The target was an HTH merR-type domain-containing protein from Acidobacteriota: MARRPHKGEGKRYYMISAVSQRFGVHPQTLRLYERDGLLKPSRTDGNTRMYTDEDLERLEIILNLTRNLGVNLAGVEIVLNMRQKMALMQDQMNAFMEFFLDQLGHKGVTREEVRERALARLPQRSLQVLLDRLAKGDDREE

The starting binder was a nanobody (VHH), numbered here sequentially along its chain: DVQLQASGGGSVQAGGSLRLSCVASQNTKYIYLWGWYRQVPGSQRERVALIIDVNIYYAGSVEGRFTISRDNAKNSIYLQMNNLKPEDSAVYYCRARGFLDYWGQGTQVTVSS

Backbone model:
Amino acid sequence: MARRPHKGEGKRYYMISAVSQRFGVHPQTLRLYERDGLLKPSRTDGNTRMYTDEDLERLEIILNLTRNLGVNLAGVEIVLNMRQKMALMQDQMNAFMEFFLDQLGHKGVTREEVRERALARLPQRSLQVLLDRLAKGDDREE
Amino acid sequence: DVQLQASGGGSVQAGGSLRLSCVASQNTKYIYLWGWYRQVPGSQRERVALIIDVNIYYAGSVEGRFTISRDNAKNSIYLQMNNLKPEDSAVYYCRARGFLDYWGQGTQVTVSS
Repeated sequence: MARRPHKGEGKRYYMISAVSQRFGVHPQTLRLYERDGLLKPSRTDGNTRMYTDEDLERLEIILNLTRNLGVNLAGVEIVLNMRQKMALMQDQMNAFMEFFLDQLGHKGVTREEVRERALARLPQRSLQVLLDRLAKGDDREE
Repeated sequence: DVQLQASGGGSVQAGGSLRLSCVASQNTKYIYLWGWYRQVPGSQRERVALIIDVNIYYAGSVEGRFTISRDNAKNSIYLQMNNLKPEDSAVYYCRARGFLDYWGQGTQVTVSS
């Protein structure tokens, strides 16, 4: 089983050889990504790299950006950071929508009261502005 | 990898209090969402309380009675549950989300009238 995770103390880990085989990426490239800070695998007491499921998810994105979209490694770091901020904002909006719907189903609460309570829970505007700029700017020739 | 261990459940009479704890593994670098959910058999798992970055969200049914908190030094979140009602009886699950979504095994809370 080429992709079998290594088990230890209730954790699931993958060895560099398994990751290399699963994703079709040379181990030297995985080491480069670590050196550049794009991946941060854990180490065993014997200094062997151990990749988590979260590391593999990041690797898949790195490979898509480099191979399919031609993004350099500095750009990959930016995209990974922006992806996490966008996921955070999506989760905040989902939590806000659940609150808003809960208030609308509550008898005796006016629309004005719902609006005031909702405004107190809105996500930070600066993240939205940054995401809007990124979405518009990526299509420009530079 | 992140593993979550929930504890602190038990049986209590209505009006009582319980404090749930959830301890995460040492690898919490990418976690931005922490939360408590609950599930009654035959129903969907429902949100109870979330911390997303610096914002805290509560379900309307628990707001004012429950308090979620986080201790980053201990990689732990807590749920202080006051003025418990029979409707609060459920299995409580902790959640952590970063690049991936992690769930604890759950802890049973039973509130008798």

The site was mostly helical. One patch held the target's acidic Asp53, Glu54 and Glu57, along with Arg58, Ile61 and nearby loops. Another ran along a helical face from Gln84 to His106, where the target's nonpolar Ala87, Leu88, Ala95, Phe96 and Phe99 lay among the polar Asp91, Gln92 and Glu98.

All structures and binding effects described here were computed, and none was measured. Each mutant was built from, and compared with, the best design so far, called the reference.

## Mutant 1: Tyr32Asn

The first mutant had asparagine in place of Tyr32 in CDR1. The tyrosine had rested against the target's Ala87, Leu88 and Asp91 and formed a hydrogen bond with Asp91. Predicted binding was weaker, and the starting design remained the reference. The mutant could not be placed reliably on the target. Asparagine can form hydrogen bonds, but it probably lacked the reach and surface to stand in for tyrosine.

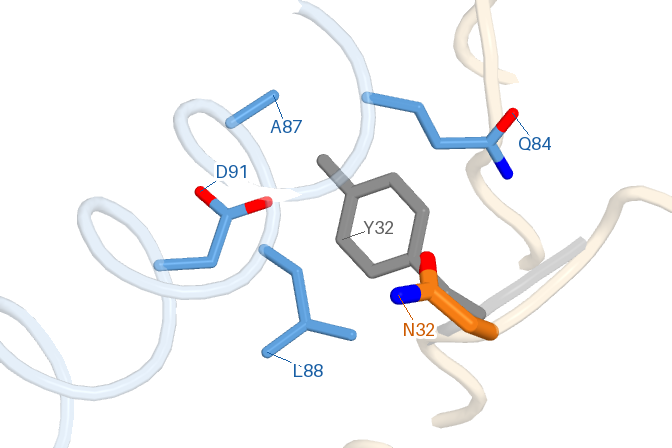
Asparagine (orange) in place of Tyr32 (gray), overlaid on the reference pose, with target Gln84, Ala87, Leu88 and Asp91 in blue. In every panel, a dashed line is a polar contact in that particular model; the description keeps to bonds found in a majority of the models.

## Mutant 2: Asp53Asn

In CDR2, asparagine was put in place of the binder's Asp53, which had touched the target's Leu88. The calculation disfavored this mutation and gave no dependable binding geometry. The two side chains are nearly the same size, so charge or hydrogen bonding may have mattered, but a contact with leucine did not explain the loss.

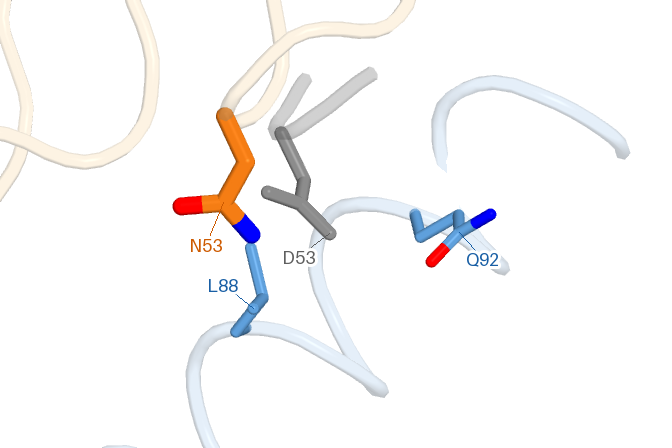
Asparagine in place of binder Asp53, with target Leu88 and Gln92.

## Mutant 3: Tyr57Arg

This mutant carried arginine in place of Tyr57, a CDR2 residue that had lain against the target's Ala95 and hydrogen-bonded to the backbone of its Arg121. Predicted binding was reduced. The modelled complex was too uncertain to show new contacts. A flexible, charged side chain was probably a poor substitute for a ring on this largely nonpolar stretch of helix.

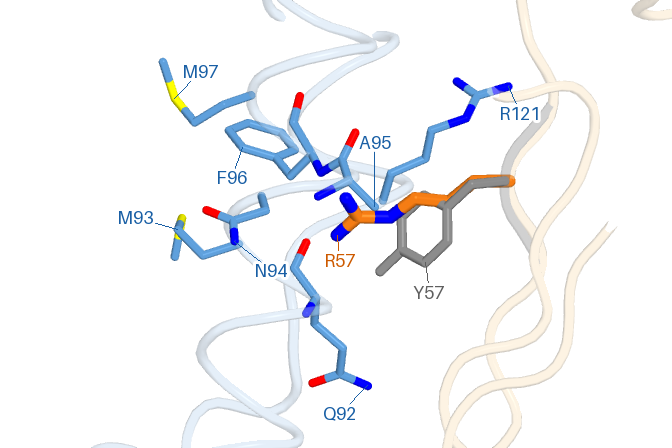
Arginine in place of Tyr57, overlaid on the reference pose, with target residues including Gln92, Ala95, Phe96 and Arg121.

## Mutant 4: Arg97Lys

Lysine went in place of Arg97 in CDR3, where the arginine had pressed against the target's Asp91 and formed a salt bridge with it. Predicted binding was stronger, and this mutant became the reference. Lysine kept the salt bridge without the close packing, and the nanobody shifted on the target. Its smaller charged group may have allowed a better overall fit while preserving the charge pair.

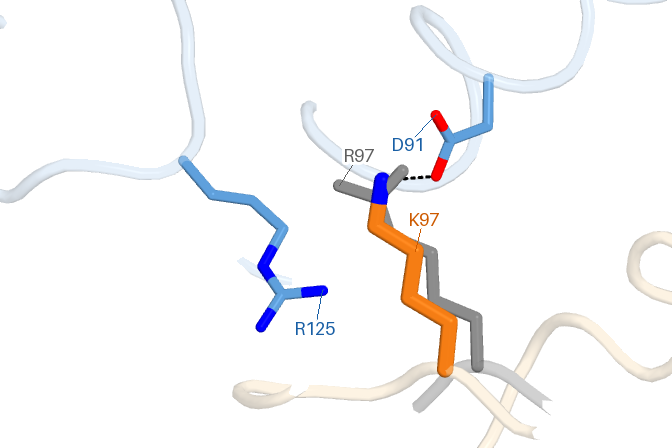
Lysine in place of Arg97, with target Asp91 and Arg125.

## Mutant 5: Tyr58Leu

With Lys97 carried forward, leucine was tried in place of Tyr58, a CDR2 residue that had only grazed the target's Phe99. Predicted binding was essentially unchanged, and the mutation was not kept. Leucine made the same marginal contact, suggesting that this position contributed little to the interface.

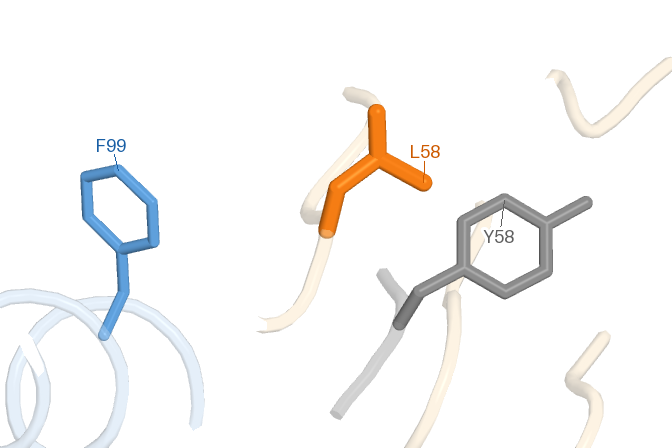
Leucine in place of Tyr58, with target Phe99.

## Mutant 6: Asn55Asp

The next mutation put aspartate in place of Asn55 in CDR2, which had made faint contact with the target's Gln92. The calculation showed no real preference, so the reference stood. Aspartate formed a hydrogen bond with Gln92, and the binder's Asp1 came against the target's Asp53. The new bond may have done little more than replace bonds to water.

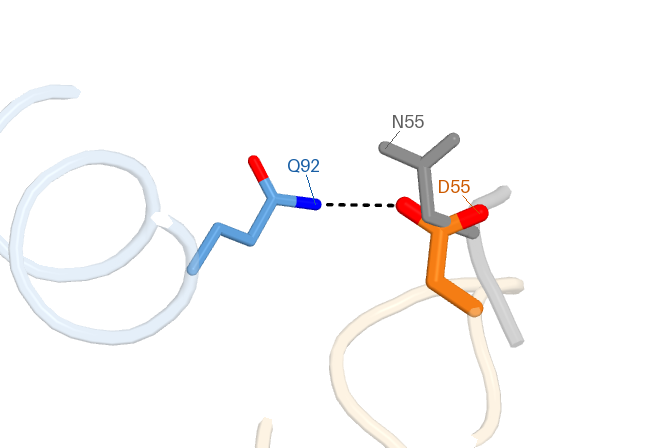
Aspartate in place of Asn55, with target Gln92.

## Mutant 7: Asn55Ile

Isoleucine in place of Asn55 altered the same light contact with the target's Gln92. Predicted binding stayed about level, and asparagine was retained. Isoleucine likewise only brushed Gln92. Since neutral polar, acidic and nonpolar side chains all fared alike, position 55 appeared to be a tolerant spot on the rim.

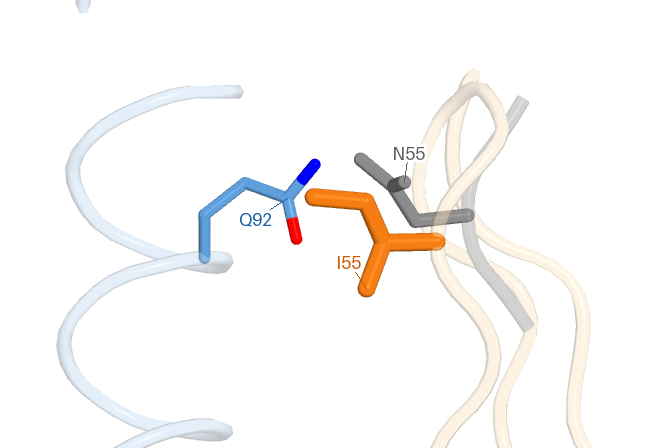
Isoleucine in place of Asn55, with target Gln92.

## Mutant 8: Phe99Asn

In CDR3, asparagine was put in place of the binder's Phe99. That residue had leaned on the target's Glu54, Glu57 and Arg58, with a hydrogen bond from its backbone to Glu54. The mutation was neither favored nor disfavored, and it was not adopted. Asparagine kept the backbone bond and the contact with Glu54 but lost the others, while the binder's Leu100 parted from the target's Asp53. The backbone bond may have mattered more than the phenyl ring.

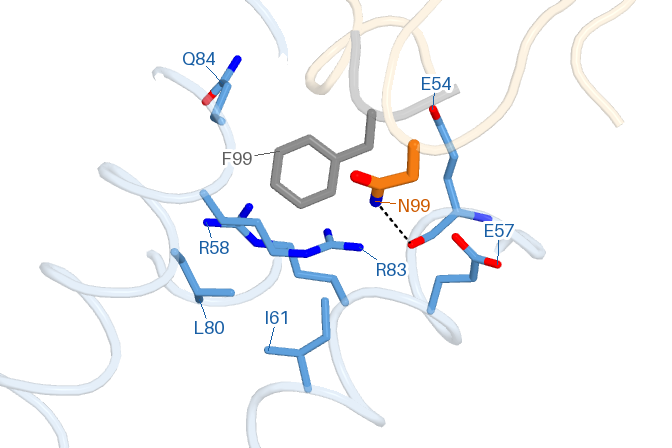
Asparagine in place of binder Phe99, with target residues including Glu54, Glu57, Arg58 and Ile61.

## Mutant 9: Leu50Phe

This mutant had phenylalanine in place of Leu50, a CDR2 residue that had sat against the target's Phe99. Predicted binding was much weaker, so leucine stayed. No trustworthy arrangement of the complex emerged. Both side chains are hydrophobic, which pointed to shape: the larger, rigid ring may have crowded the target helix or the binder's own neighboring residues.

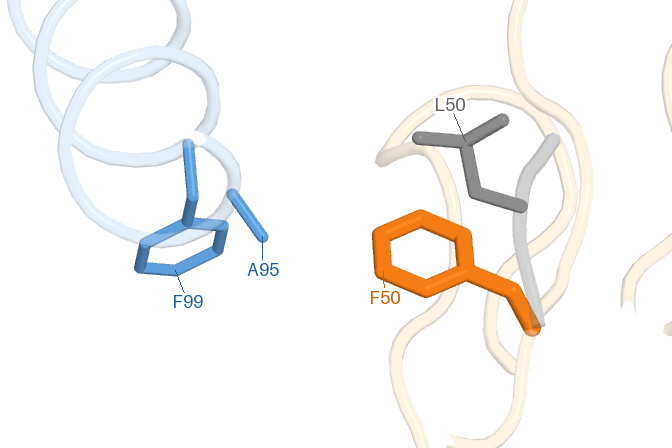
Phenylalanine in place of Leu50, with target Ala95 and Phe99.

## Mutant 10: Asp53Asn with Lys97

Asparagine in place of the binder's Asp53 was tried again, now alongside Lys97. In this reference the aspartate still touched the target's Leu88. The calculation strongly disfavored the mutation and could not position the nanobody with confidence. A loss in both backgrounds suggested a need for the carboxylate, perhaps to shape CDR2, although the contacts gave no explanation.

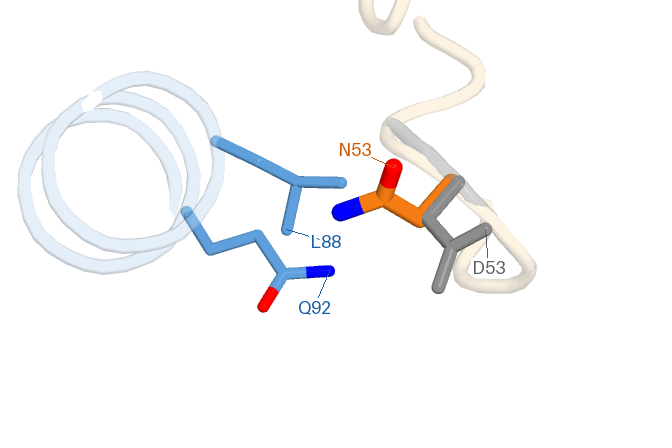
Asparagine in place of binder Asp53, overlaid on the reference pose, with target Leu88 and Gln92.

## Mutant 11: Asn27Asp

Aspartate went in place of Asn27 in CDR1, which had hydrogen-bonded to the backbone of the target's Lys40. There was little change in predicted binding, and the reference was kept. Aspartate lost that bond and only skimmed the target's Ser42, while the binder's Lys29 no longer held its positive charge near Lys40. The lost bond and the eased repulsion may have cancelled, or both may have been minor.

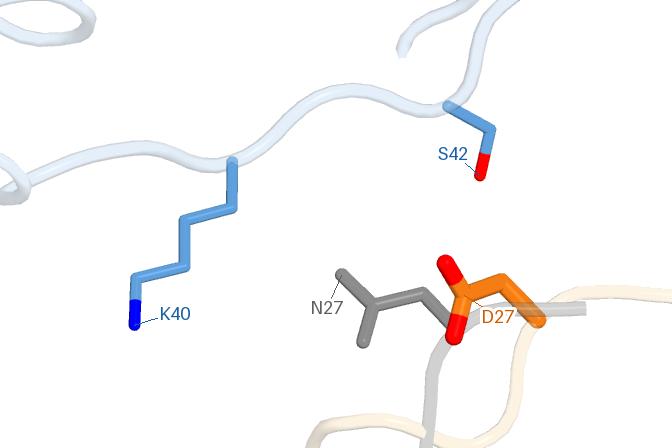
Aspartate in place of Asn27, with target Lys40 and Ser42.

## Mutant 12: Phe99Tyr

Tyrosine in place of the binder's Phe99 added a hydroxyl to the CDR3 residue that lay against the target's Glu54, Glu57 and Arg58. Predicted binding was greatly improved, and this mutant became the reference. Tyrosine kept those contacts and the backbone bond to Glu54, reached the target's Ile61 and formed a hydrogen bond with Arg58.

Elsewhere, the binder's Asp1 and Gln26 engaged the target's Arg12, and the binder's Leu100 moved its packing from the target's Glu54 to Glu57. Since removing the ring had made little difference, the gain probably came from the hydroxyl that the ring held out toward Arg58, together with these adjustments.

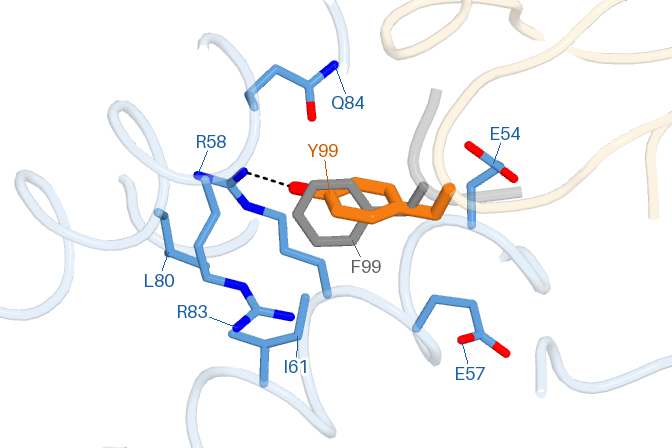
Tyrosine in place of binder Phe99, with target residues including Glu54, Glu57, Arg58 and Ile61.

## Mutant 13: Leu100Asn

With Lys97 and Tyr99 retained, asparagine was put in place of Leu100 in CDR3. The leucine had contacted the target's Asp53 and Glu57, and its backbone had hydrogen-bonded to Glu54. Predicted binding was sharply reduced, and the mutation was dropped.

The nanobody shifted, leaving asparagine in only glancing contact with the target's Lys11, Lys40, Thr52, Glu54 and Asp55. The binder's Asp1 and Gln26 lost contacts with the target's Arg12, and the binder's Tyr30 moved from the target's Arg58 to Lys40. Leucine's nonpolar bulk had probably helped seat CDR3, even among acidic neighbors.

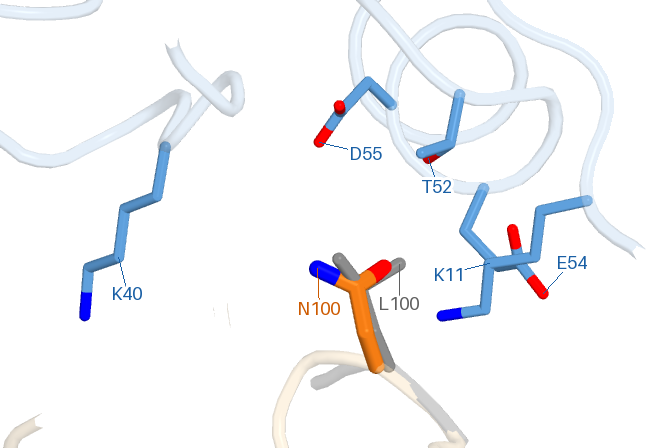
Asparagine in place of Leu100, with the reference binder overlaid on the mutant's pose beside target Lys11, Lys40, Thr52, Glu54 and Asp55.

## Mutant 14: Ile52Thr

This mutant carried threonine in place of Ile52 in CDR2. The isoleucine had fitted against the target's Asp91 and Gln92, with a backbone hydrogen bond to Gln92. The calculation heavily disfavored threonine, and the reference stood. No reliable complex was obtained. The smaller, more polar side chain probably covered the helix less well and may have unsettled the backbone bond.

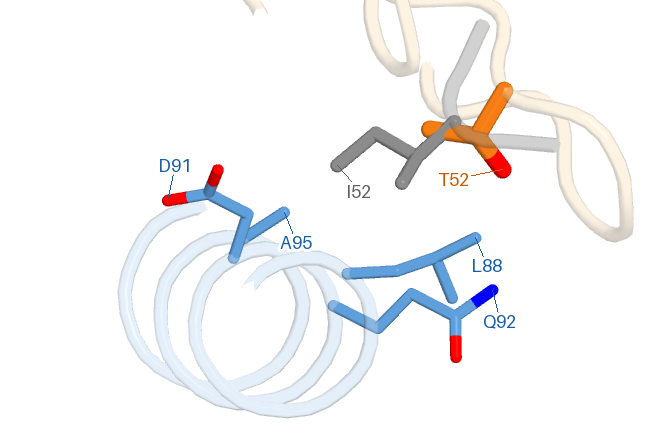
Threonine in place of Ile52, overlaid on the reference pose, with target Leu88, Asp91, Gln92 and Ala95.

## Mutant 15: Tyr32Phe

Phenylalanine in place of Tyr32 removed the hydroxyl from the CDR1 residue that touched the target's Ala87 and Leu88 and hydrogen-bonded to Asp91. Predicted binding was far weaker, so tyrosine remained. The mutant's placement was too uncertain to interpret. Taken with the asparagine result, this suggested that the position needed both the ring and a hydrogen-bond donor able to reach Asp91.

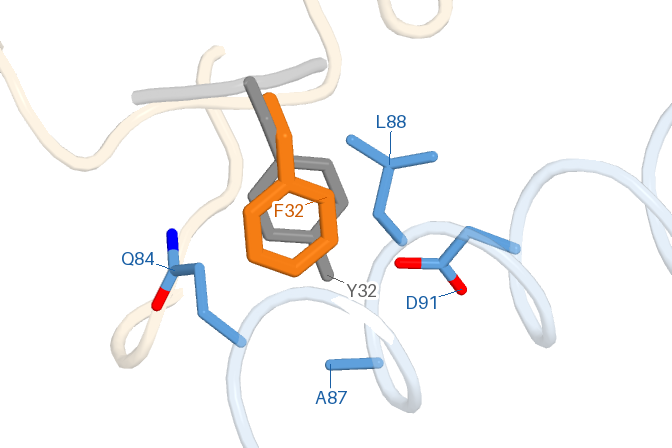
Phenylalanine in place of Tyr32, overlaid on the reference pose, with target Gln84, Ala87, Leu88 and Asp91.

## The resulting design

The best design had lysine in place of Arg97 and tyrosine in place of Phe99: DVQLQASGGGSVQAGGSLRLSCVASQNTKYIYLWGWYRQVPGSQRERVALIIDVNIYYAGSVEGRFTISRDNAKNSIYLQMNNLKPEDSAVYYCRAKGYLDYWGQGTQVTVSS

Its predicted binding was much stronger than that of the starting nanobody, although confidence in the modelled interface was only moderate.

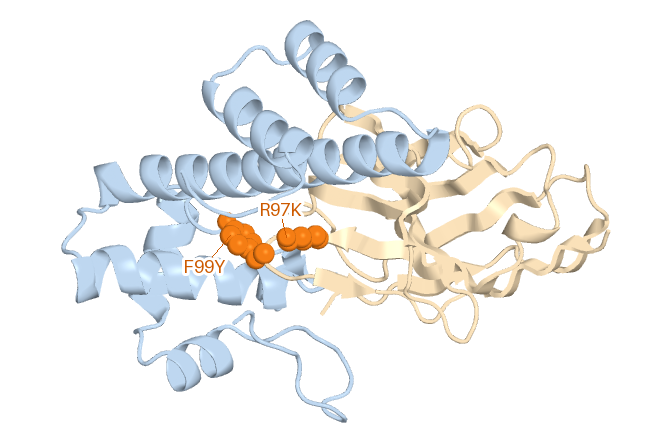
The final complex, with the target in pale blue, the binder in pale orange and the binder's Lys97 and Tyr99 side chains as orange spheres.

## What the predictions favored

At the patch around the target's Glu54, the predictions favored a CDR3 that bonded to that glutamate through its backbone, with Tyr99 reaching the target's Arg58 and Ile61 and a nonpolar Leu100 beside it. Around the target's Asp91, they favored three kinds of binder side chain: Lys97 for a salt bridge, Tyr32 for a ring and hydroxyl, and Ile52 for nonpolar cover. Further along that helix, the binder's Leu50 and aromatic Tyr57 suited the hydrophobic surface. The binder's Asp53 was also preferred, for reasons that remained unclear.

Binder positions 27, 55 and 58 tolerated the mutations tried but gained nothing from them. The calculations argued against smaller polar residues at 52 and 100, a bulky ring at 50, arginine at 57, asparagine at 53, and the loss of either the ring or the hydroxyl at 32.